# Designing a nanobody against a GCN5-related N-acetyltransferase

A tryptophan set in a β-strand, with its broad indole ring, was the most distinctive residue of the site considered here, which also took in a neighbouring helix and loop. The target was a GCN5-related N-acetyltransferase from Acidobacteriota, and the binder was a 119-residue nanobody.

Target sequence: MWRDMGRPASVLEAVNDAARVYFTAALPSGGYVGWLAEADGKIVGGGGVVISEWPGNPGSTLAKRAMILNMFVEPEYRRRGIARALMVAMIDWCKAQGFPSVGLHASDEGRPLYESLGFGPTNEMRLTL

Starting nanobody: QVQLQESGGGLVQAGGSLRLSCAASGYLFRNNVRAWYRQAPGKEREFVAAITSGGGPDYADSVKGRFTISRDNAKNTVYLQMNSLKPEDTAVYYCAALTYLGHRVREYWGQGTQVTVSS

Backbone model:
Amino acid sequence: MWRDMGRPASVLEAVNDAARVYFTAALPSGGYVGWLAEADGKIVGGGGVVISEWPGNPGSTLAKRAMILNMFVEPEYRRRGIARALMVAMIDWCKAQGFPSVGLHASDEGRPLYESLGFGPTNEMRLTL
Amino acid sequence: QVQLQESGGGLVQAGGSLRLSCAASGYLFRNNVRAWYRQAPGKEREFVAAITSGGGPDYADSVKGRFTISRDNAKNTVYLQMNSLKPEDTAVYYCAALTYLGHRVREYWGQGTQVTVSS
């Protein structure tokens, strides 16, 4: 989700509207599964898993890959373990679905958490066009 | 609904040991993360240790090798064994439970227990 949770409220609302449109379309198809975190009676964070086809192996049940994205926790609720719990919930879900691995793109702020959970770098390379 | 109660804090000399306990009352779903956090005066709350229902513990670098988290699922209790205590370990220690049922994560916190390590 949003990597920079320190942005002004108006920017956050605009980003949330765009995310709502995408997730409304993706949720019924099963291409995205979302998690919400609740504290003090309100939603204070979230995250999700995008499931996509693996182009090099069509026709296999292992031809799908899982990517965690949309991790956010409201600034006032950070450092309370919410991000860790969201991550653990999504990882457990991916295991239960039979995924052999799950990926993500780490922000600098999130990297220590992800490494503590066992995430490490891969040899993936990206060319900007 | 879910209440967490820490115990076992106190005053201890540097190099000593304490064992903290955190008992949960009420229903806590089987899928949960139990954790310890601490907060020293004037500082932000910081992660100490966590353990899932499936086992694998995780520790902050500052406590690795000295602290051990464990859980007793039958008693719905987690423990933090703190060895080789240092004055910088002085803080209020909070236990937390973060449950994940379906697509919802909820957090519960204890009231805290004071640990004071004298030099």
């Amino acid at each position: 989700m949003w990597r920079d949770m320190g942005r002004p409220a108006s920017v956050l609302e605009a980003v949330n509207d765009a995310a709502r449109v995408y997730f409304t379309a993706a949720l019924p198809s099963g291409g995205y599964v979302g998690w919400l975190a609740e504290a003090d009676g309100k939603i204070v964070g979230g995250g999700g898993v995008v499931i996509s086809e693996w182009p090099g192996n069509p026709g296999s049940t292992l031809a799908k890959r899982a990517m965690i994205l949309n991790m956010f926790v409201e600034p006032e609720y950070r450092r309370r373990g919410i991000a860790r719990a969201l991550m653990v919930a999504m990882i457990d879900w991916c295991k239960a679905q039979g995924f052999p691995s799950v990926g993500l793109h780490a922000s600098d702020e999130g990297r220590p958490l992800y490494e503590s959970l066992g995430f490490g770098p891969t040899n993936e390379m990206r060319l900007t066009l | 609904q879910v209440q967490l109660q820490e115990s076992g804090g106190g005053l201890v000399q540097a190099g000593g040991s304490l064992r903290l306990s955190c008992a949960a009352s009420g229903y806590l779903f089987r899928n949960n993360v139990r954790a310890w956090y601490r907060q020293a005066p004037g500082k932000e709350r910081e992660f100490v240790a966590a353990i899932t229902s499936g086992g694998g513990p995780d520790y902050a670098d500052s406590v690795k090798g000295r602290f051990t988290i464990s859980r007793d699922n039958a008693k719905n209790t987690v423990y933090l064994q703190m060895n080789s205590l240092k004055p910088e370990d002085t803080a209020v220690y909070y236990c937390a439970a973060l449950t994940y049922l379906g697509h919802r994560v909820r957090e519960y916190w204890g009231q805290g227990t004071q640990v004071t390590v004298s030099s």

Every structure and binding effect described here was predicted by computation rather than measured. Numbering runs sequentially along each chain, not by an antibody scheme, and residues belong to the binder unless marked as the target's. In each trial, a script applied edits to the best design so far, called the incumbent.

## Trial 1

With R34M, G56S and R104I, the design ranked better than the start and became the incumbent. The starting nanobody had no reliably predicted placement on the target, whereas this one did, with I104 in CDR3 resting against target L36, a natural hydrophobic pairing. Neither M34 in CDR1 nor S56 in CDR2 kept a steady contact. Either could have acted indirectly, so the gain belonged to the set.

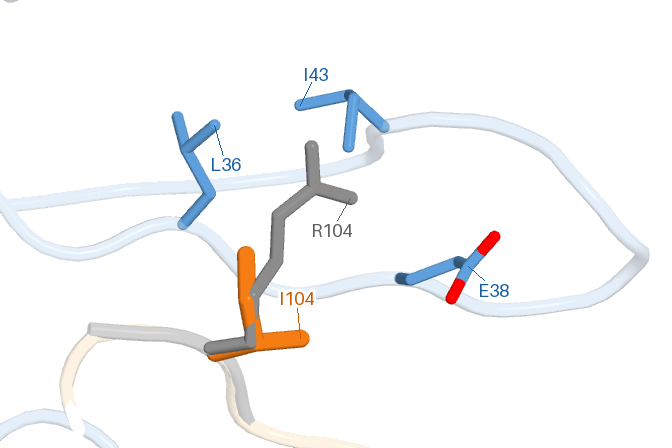
R104I beside target L36, E38 and I43, with the old side chain gray, the new one orange and target residues blue. Throughout, dashed lines are the polar contacts of just the one model drawn; the text counts only contacts that most of the models share.

## Trial 2

A50Y, L98E and R106Y were expected to hurt badly. In the incumbent, A50 in CDR2 grazed target R84, while in CDR3, L98 lay against target G81, I82 and A85, and R106 formed a salt bridge with target E38. The variant could not be placed with confidence. Plausibly, a carboxylate suited the nonpolar patch poorly, and tyrosine could not replace arginine's charge.

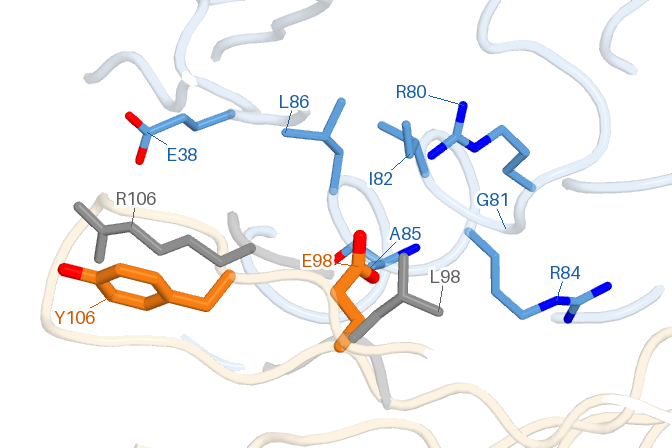
L98E and R106Y overlaid on the incumbent's pose, near target E38, G81, I82 and A85.

## Trial 3

For N31T, A50V and R106K, the predicted effect was negative. N31 in CDR1 had only brushed target D92, as A50 had target R84. Lysine kept the charge that paired R106 with target E38, yet no dependable pose emerged. Its shorter reach and different hydrogen bonding may have mattered, though the two peripheral edits could not be excluded.

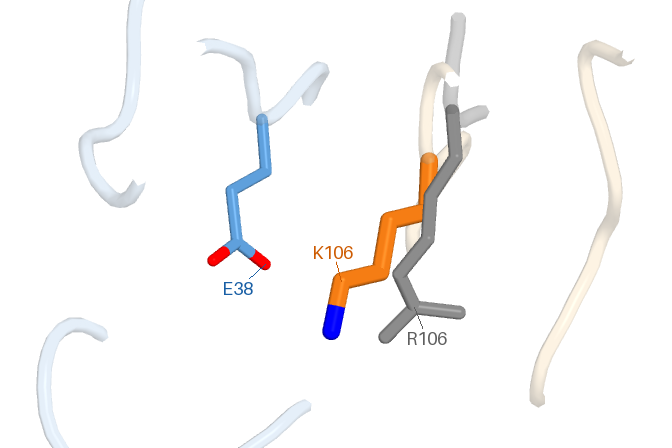
R106K beside target E38.

## Trial 4

D58E, V105W and R106K were expected to reduce affinity sharply. D58 in CDR2 had formed a salt bridge with target R84. V105 in CDR3 had paired its backbone with those of target L36 and E38, as neighbouring β-strands do, while its side chain nestled among target A37, A85 and L86. The variant's placement was uncertain, perhaps because tryptophan overfilled that space and disturbed the pairing.

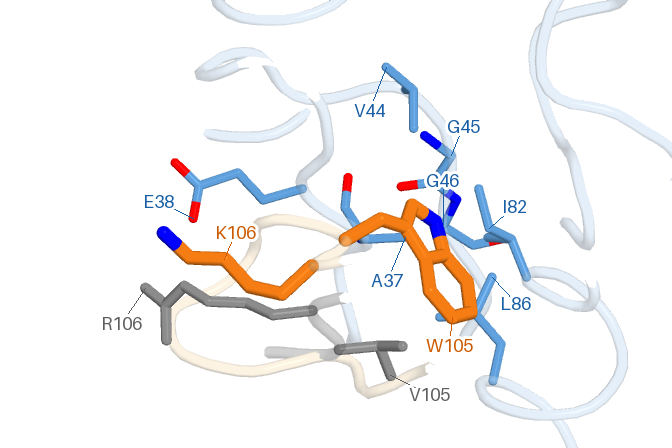
V105W and R106K superimposed on the incumbent's pose, with target A37, E38, I82 and L86.

## Trial 5

The variant carrying V33L, D58Q and R106L ranked far worse. V33 in CDR1 had leaned on target V88 in the helix, and leucine added bulk there. The other edits removed the charges that paired with target R84 and E38. Losing those salt bridges together was a reasonable explanation for the lack of a clear binding mode.

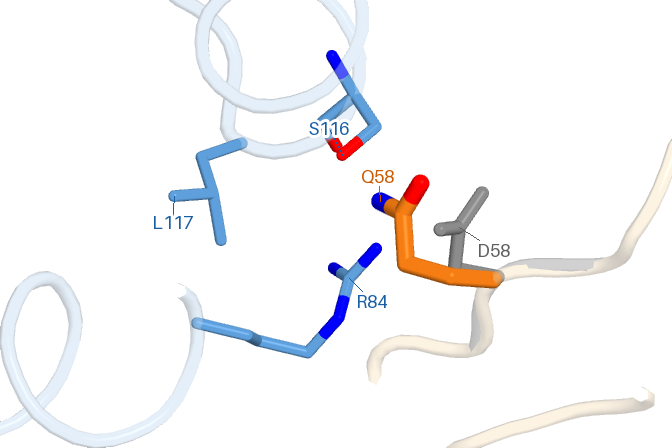
D58Q laid onto the incumbent's pose, near target R84, S116 and L117.

## Trial 6

L98I, G102S and R106P had a strongly negative predicted effect. The backbone of G102 had hydrogen-bonded to target W35, but this variant had no trustworthy pose. All three edits could have strained CDR3: isoleucine branches close to the backbone, serine allows fewer conformations than glycine, and proline constrains the chain. Proline also gave up the charge facing target E38.

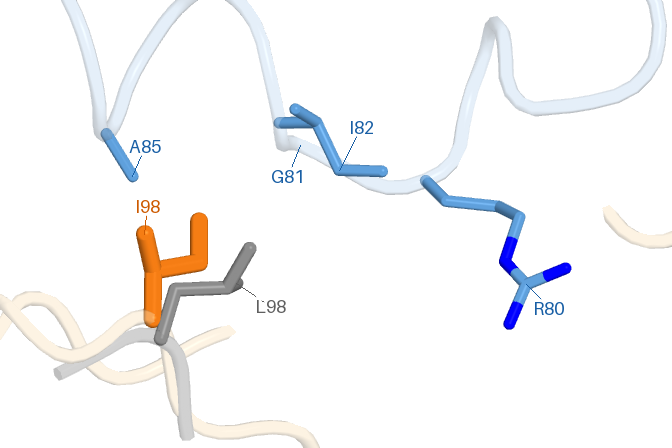
L98I overlaid on the incumbent's pose, beside target R80, G81, I82 and A85.

## Trial 7

Together, D58Y, Y100W and I104T were expected to hurt greatly. Y100 in CDR3 had lain along target V88, A89 and D92, hydrogen-bonding to the aspartate. Tryptophan kept an aromatic surface but changed its shape and hydrogen-bond geometry. The other edits removed the charge opposite target R84 and some hydrophobic surface beside target L36. Any of these could have left the complex ill-defined.

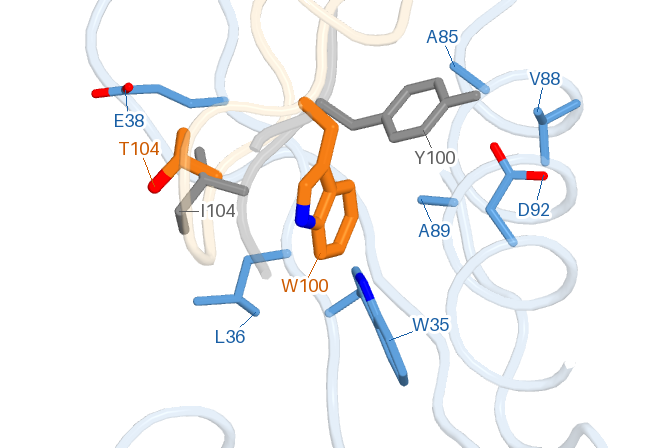
Y100W and I104T in the incumbent's pose, with target L36, V88, A89 and D92.

## Trial 8

After L98E, Y100N and H103L, the design ranked much worse. H103 in CDR3 had rested on target W35, hydrogen-bonded to the backbone of target G34 and paired its own backbone with that of target L36. Leucine offered neither a ring nor a polar side chain. With the ring of Y100 also gone and a charge at position 98, the uncertain docking had several possible causes.

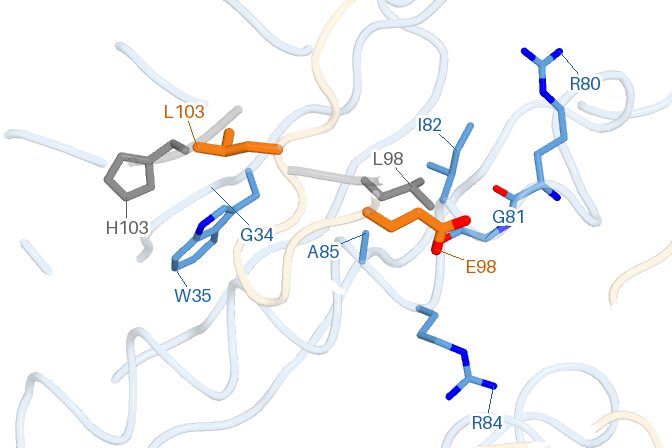
H103L and L98E mapped onto the incumbent's pose, near target G34, W35, G81, I82 and A85.

## Trial 9

L98F, G102I and E107L were expected to reduce affinity substantially. E107 in CDR3 had touched target A39 and formed a salt bridge with target R80, which leucine could not make. Isoleucine may also have distorted the loop where G102 met target W35. Without a credible pose, the fit of the larger F98 could not be judged separately.

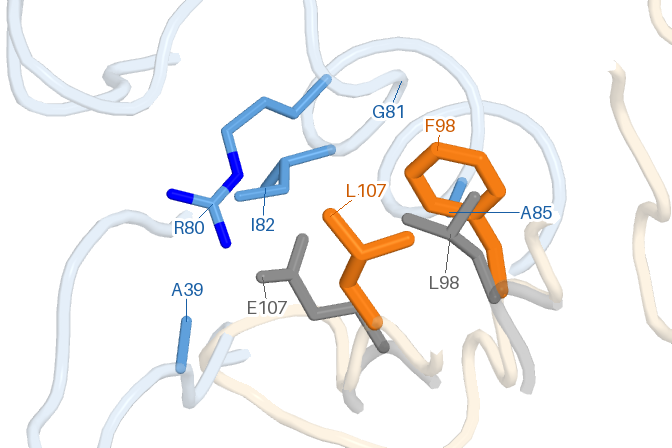
L98F and E107L overlaid on the incumbent's pose, with target A39, R80, G81, I82 and A85.

## Trial 10

For T52V, Y100L and G102A, the predicted effect was large and negative. T52 in CDR2 had only skimmed target V88, so the other edits seemed likelier reasons why no firm placement was found. Leucine lacked tyrosine's hydroxyl for bonding to target D92, and even a methyl group can be costly where a loop needs glycine.

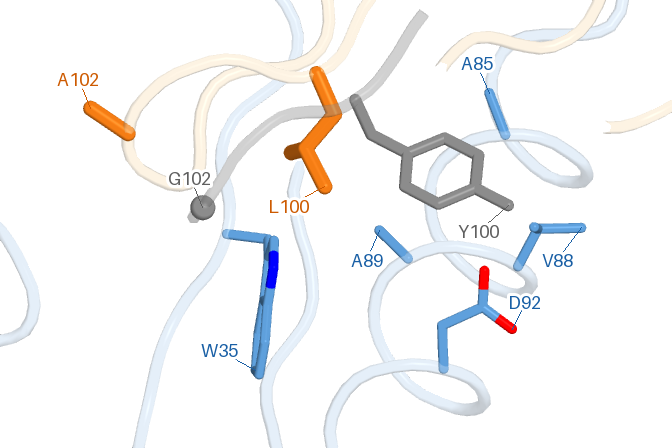
Y100L and G102A near target W35, V88, A89 and D92.

## Trial 11

D58S, H103Y and R106E ranked far worse than the incumbent, and the variant's orientation was unresolved. Serine gave up the salt bridge to target R84, and tyrosine brought a larger ring to the space by target G34 and W35. Glutamate at position 106 probably turned attraction to target E38 into repulsion.

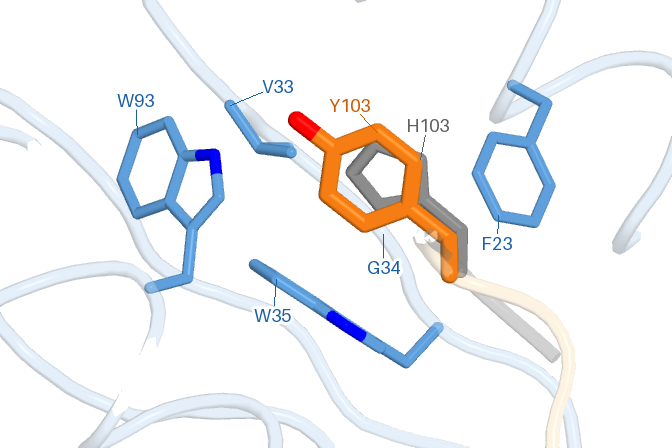
H103Y superimposed on the incumbent's pose, among target G34, W35 and W93.

## Trial 12

D58E, Y100F and V105T were expected to hurt severely. Each was conservative, yet together they left no convincing pose. Glutamate lengthened the acid facing target R84, phenylalanine dropped the hydroxyl available to target D92, and threonine put a polar group among target A37, A85 and L86. This suggested that at least one of these positions needed more than a similar shape or charge.

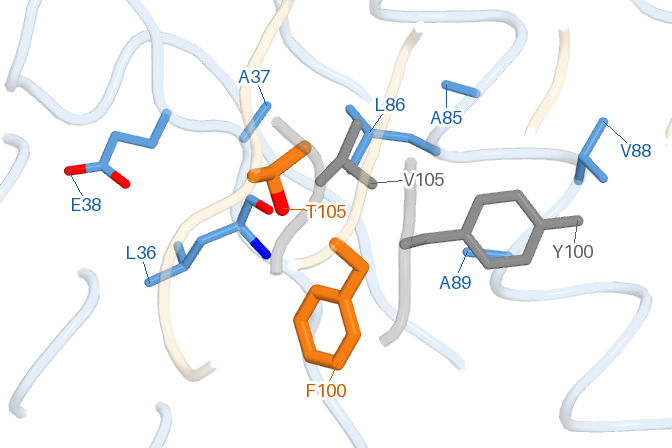
V105T and Y100F laid onto the incumbent's pose, with target A37, A85, L86, V88 and A89.

## Trial 13

With L98F, I104R and E107R, the design ranked worse. Its contacts could not be modelled reliably, but E107R replaced the acidic partner of target R80 with a like charge, a plausible source of repulsion. The effects of enlarging L98 beside target I82, and of restoring arginine where I104 had met target L36, could not be separated from that reversal.

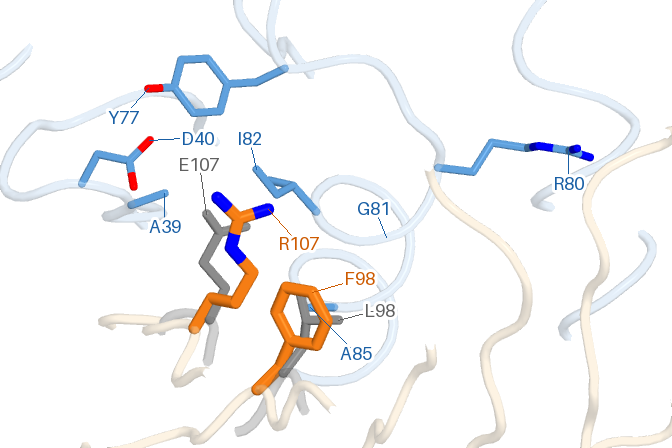
E107R and L98F near target A39, R80, G81, I82 and A85.

## Trial 14

D58N, L98G and G102Q were expected to reduce affinity by a wide margin. Glycine removed the side chain that had covered target G81, I82 and A85, probably leaving a gap. Asparagine neutralised the partner of target R84, and glutamine replaced the flexible residue by target W35. No well-defined complex was predicted, and the design from trial 1 remained the incumbent.

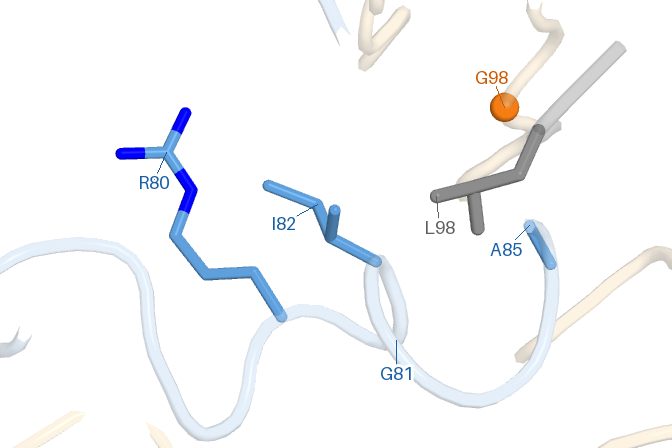
L98G overlaid on the incumbent's pose, beside target R80, G81, I82 and A85.

## Trial 15

F29S, L98F and I104R were expected to enhance affinity greatly, and all three were kept. F98 retained leucine's contacts with target G81, I82 and A85 and also reached target R80. R104 exchanged the hydrophobic contact with target L36 for a salt bridge to target E38, joining R106 there. Position 29 in CDR1 had no lasting contact before or after, so contacts could not explain any part it played.

Trial 13 had shared L98F and I104R. The opposite outcomes therefore reflected keeping E107, gaining S29, or both.

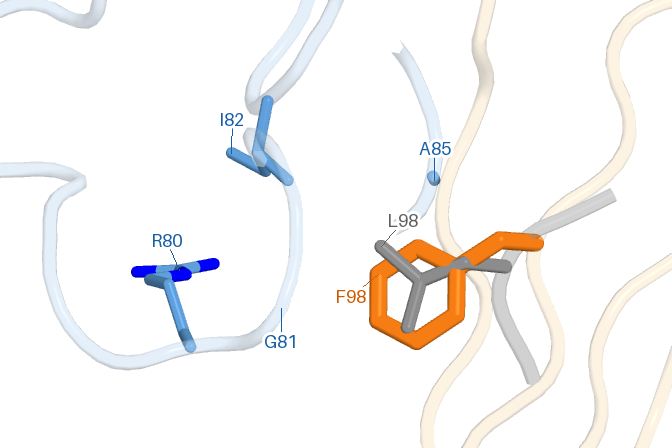
L98F beside target R80, G81, I82 and A85.

## The final design

Trial 15 gave the best design, which ranked far better than the start and had a confidently predicted interface.

Final nanobody: QVQLQESGGGLVQAGGSLRLSCAASGYLSRNNVMAWYRQAPGKEREFVAAITSGGSPDYADSVKGRFTISRDNAKNTVYLQMNSLKPEDTAVYYCAAFTYLGHRVREYWGQGTQVTVSS

It carried F29S, R34M, G56S and L98F. Position 104 had returned to its original arginine, so isoleucine there was not required. The framework also took part in the modelled interface: E44 paired with target R79, F47 lay against target R84, and Y37 and W109 met target R80, with Y37 also hydrogen-bonding to the backbone of target G81.

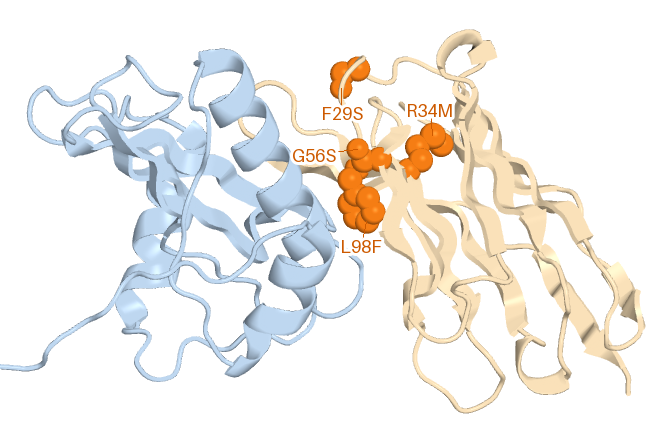
The whole final complex, with the target pale blue, the binder pale orange and side chains that differ from the start as orange spheres.

## What this target wants from a binder

The predictions favored a CDR3 that paired with the target's strand through the backbones of H103 and V105, with histidine against target W35 and W93 and a compact, nonpolar side chain at position 105. Along the target's helix and the loop before it, they favored a large hydrophobe at position 98, phenylalanine in the best design, and tyrosine at position 100 to reach target D92. Complementary charges surrounded this core: D58 for target R84, E107 for target R80, and R104 and R106 for target E38.

The predictions argued against removing or reversing the charges at positions 58, 106 and 107, putting an acid or glycine at 98, adding bulk or polarity at 105, and replacing Y100, G102 or H103. Because edits always came in groups, each single-position preference remained an inference.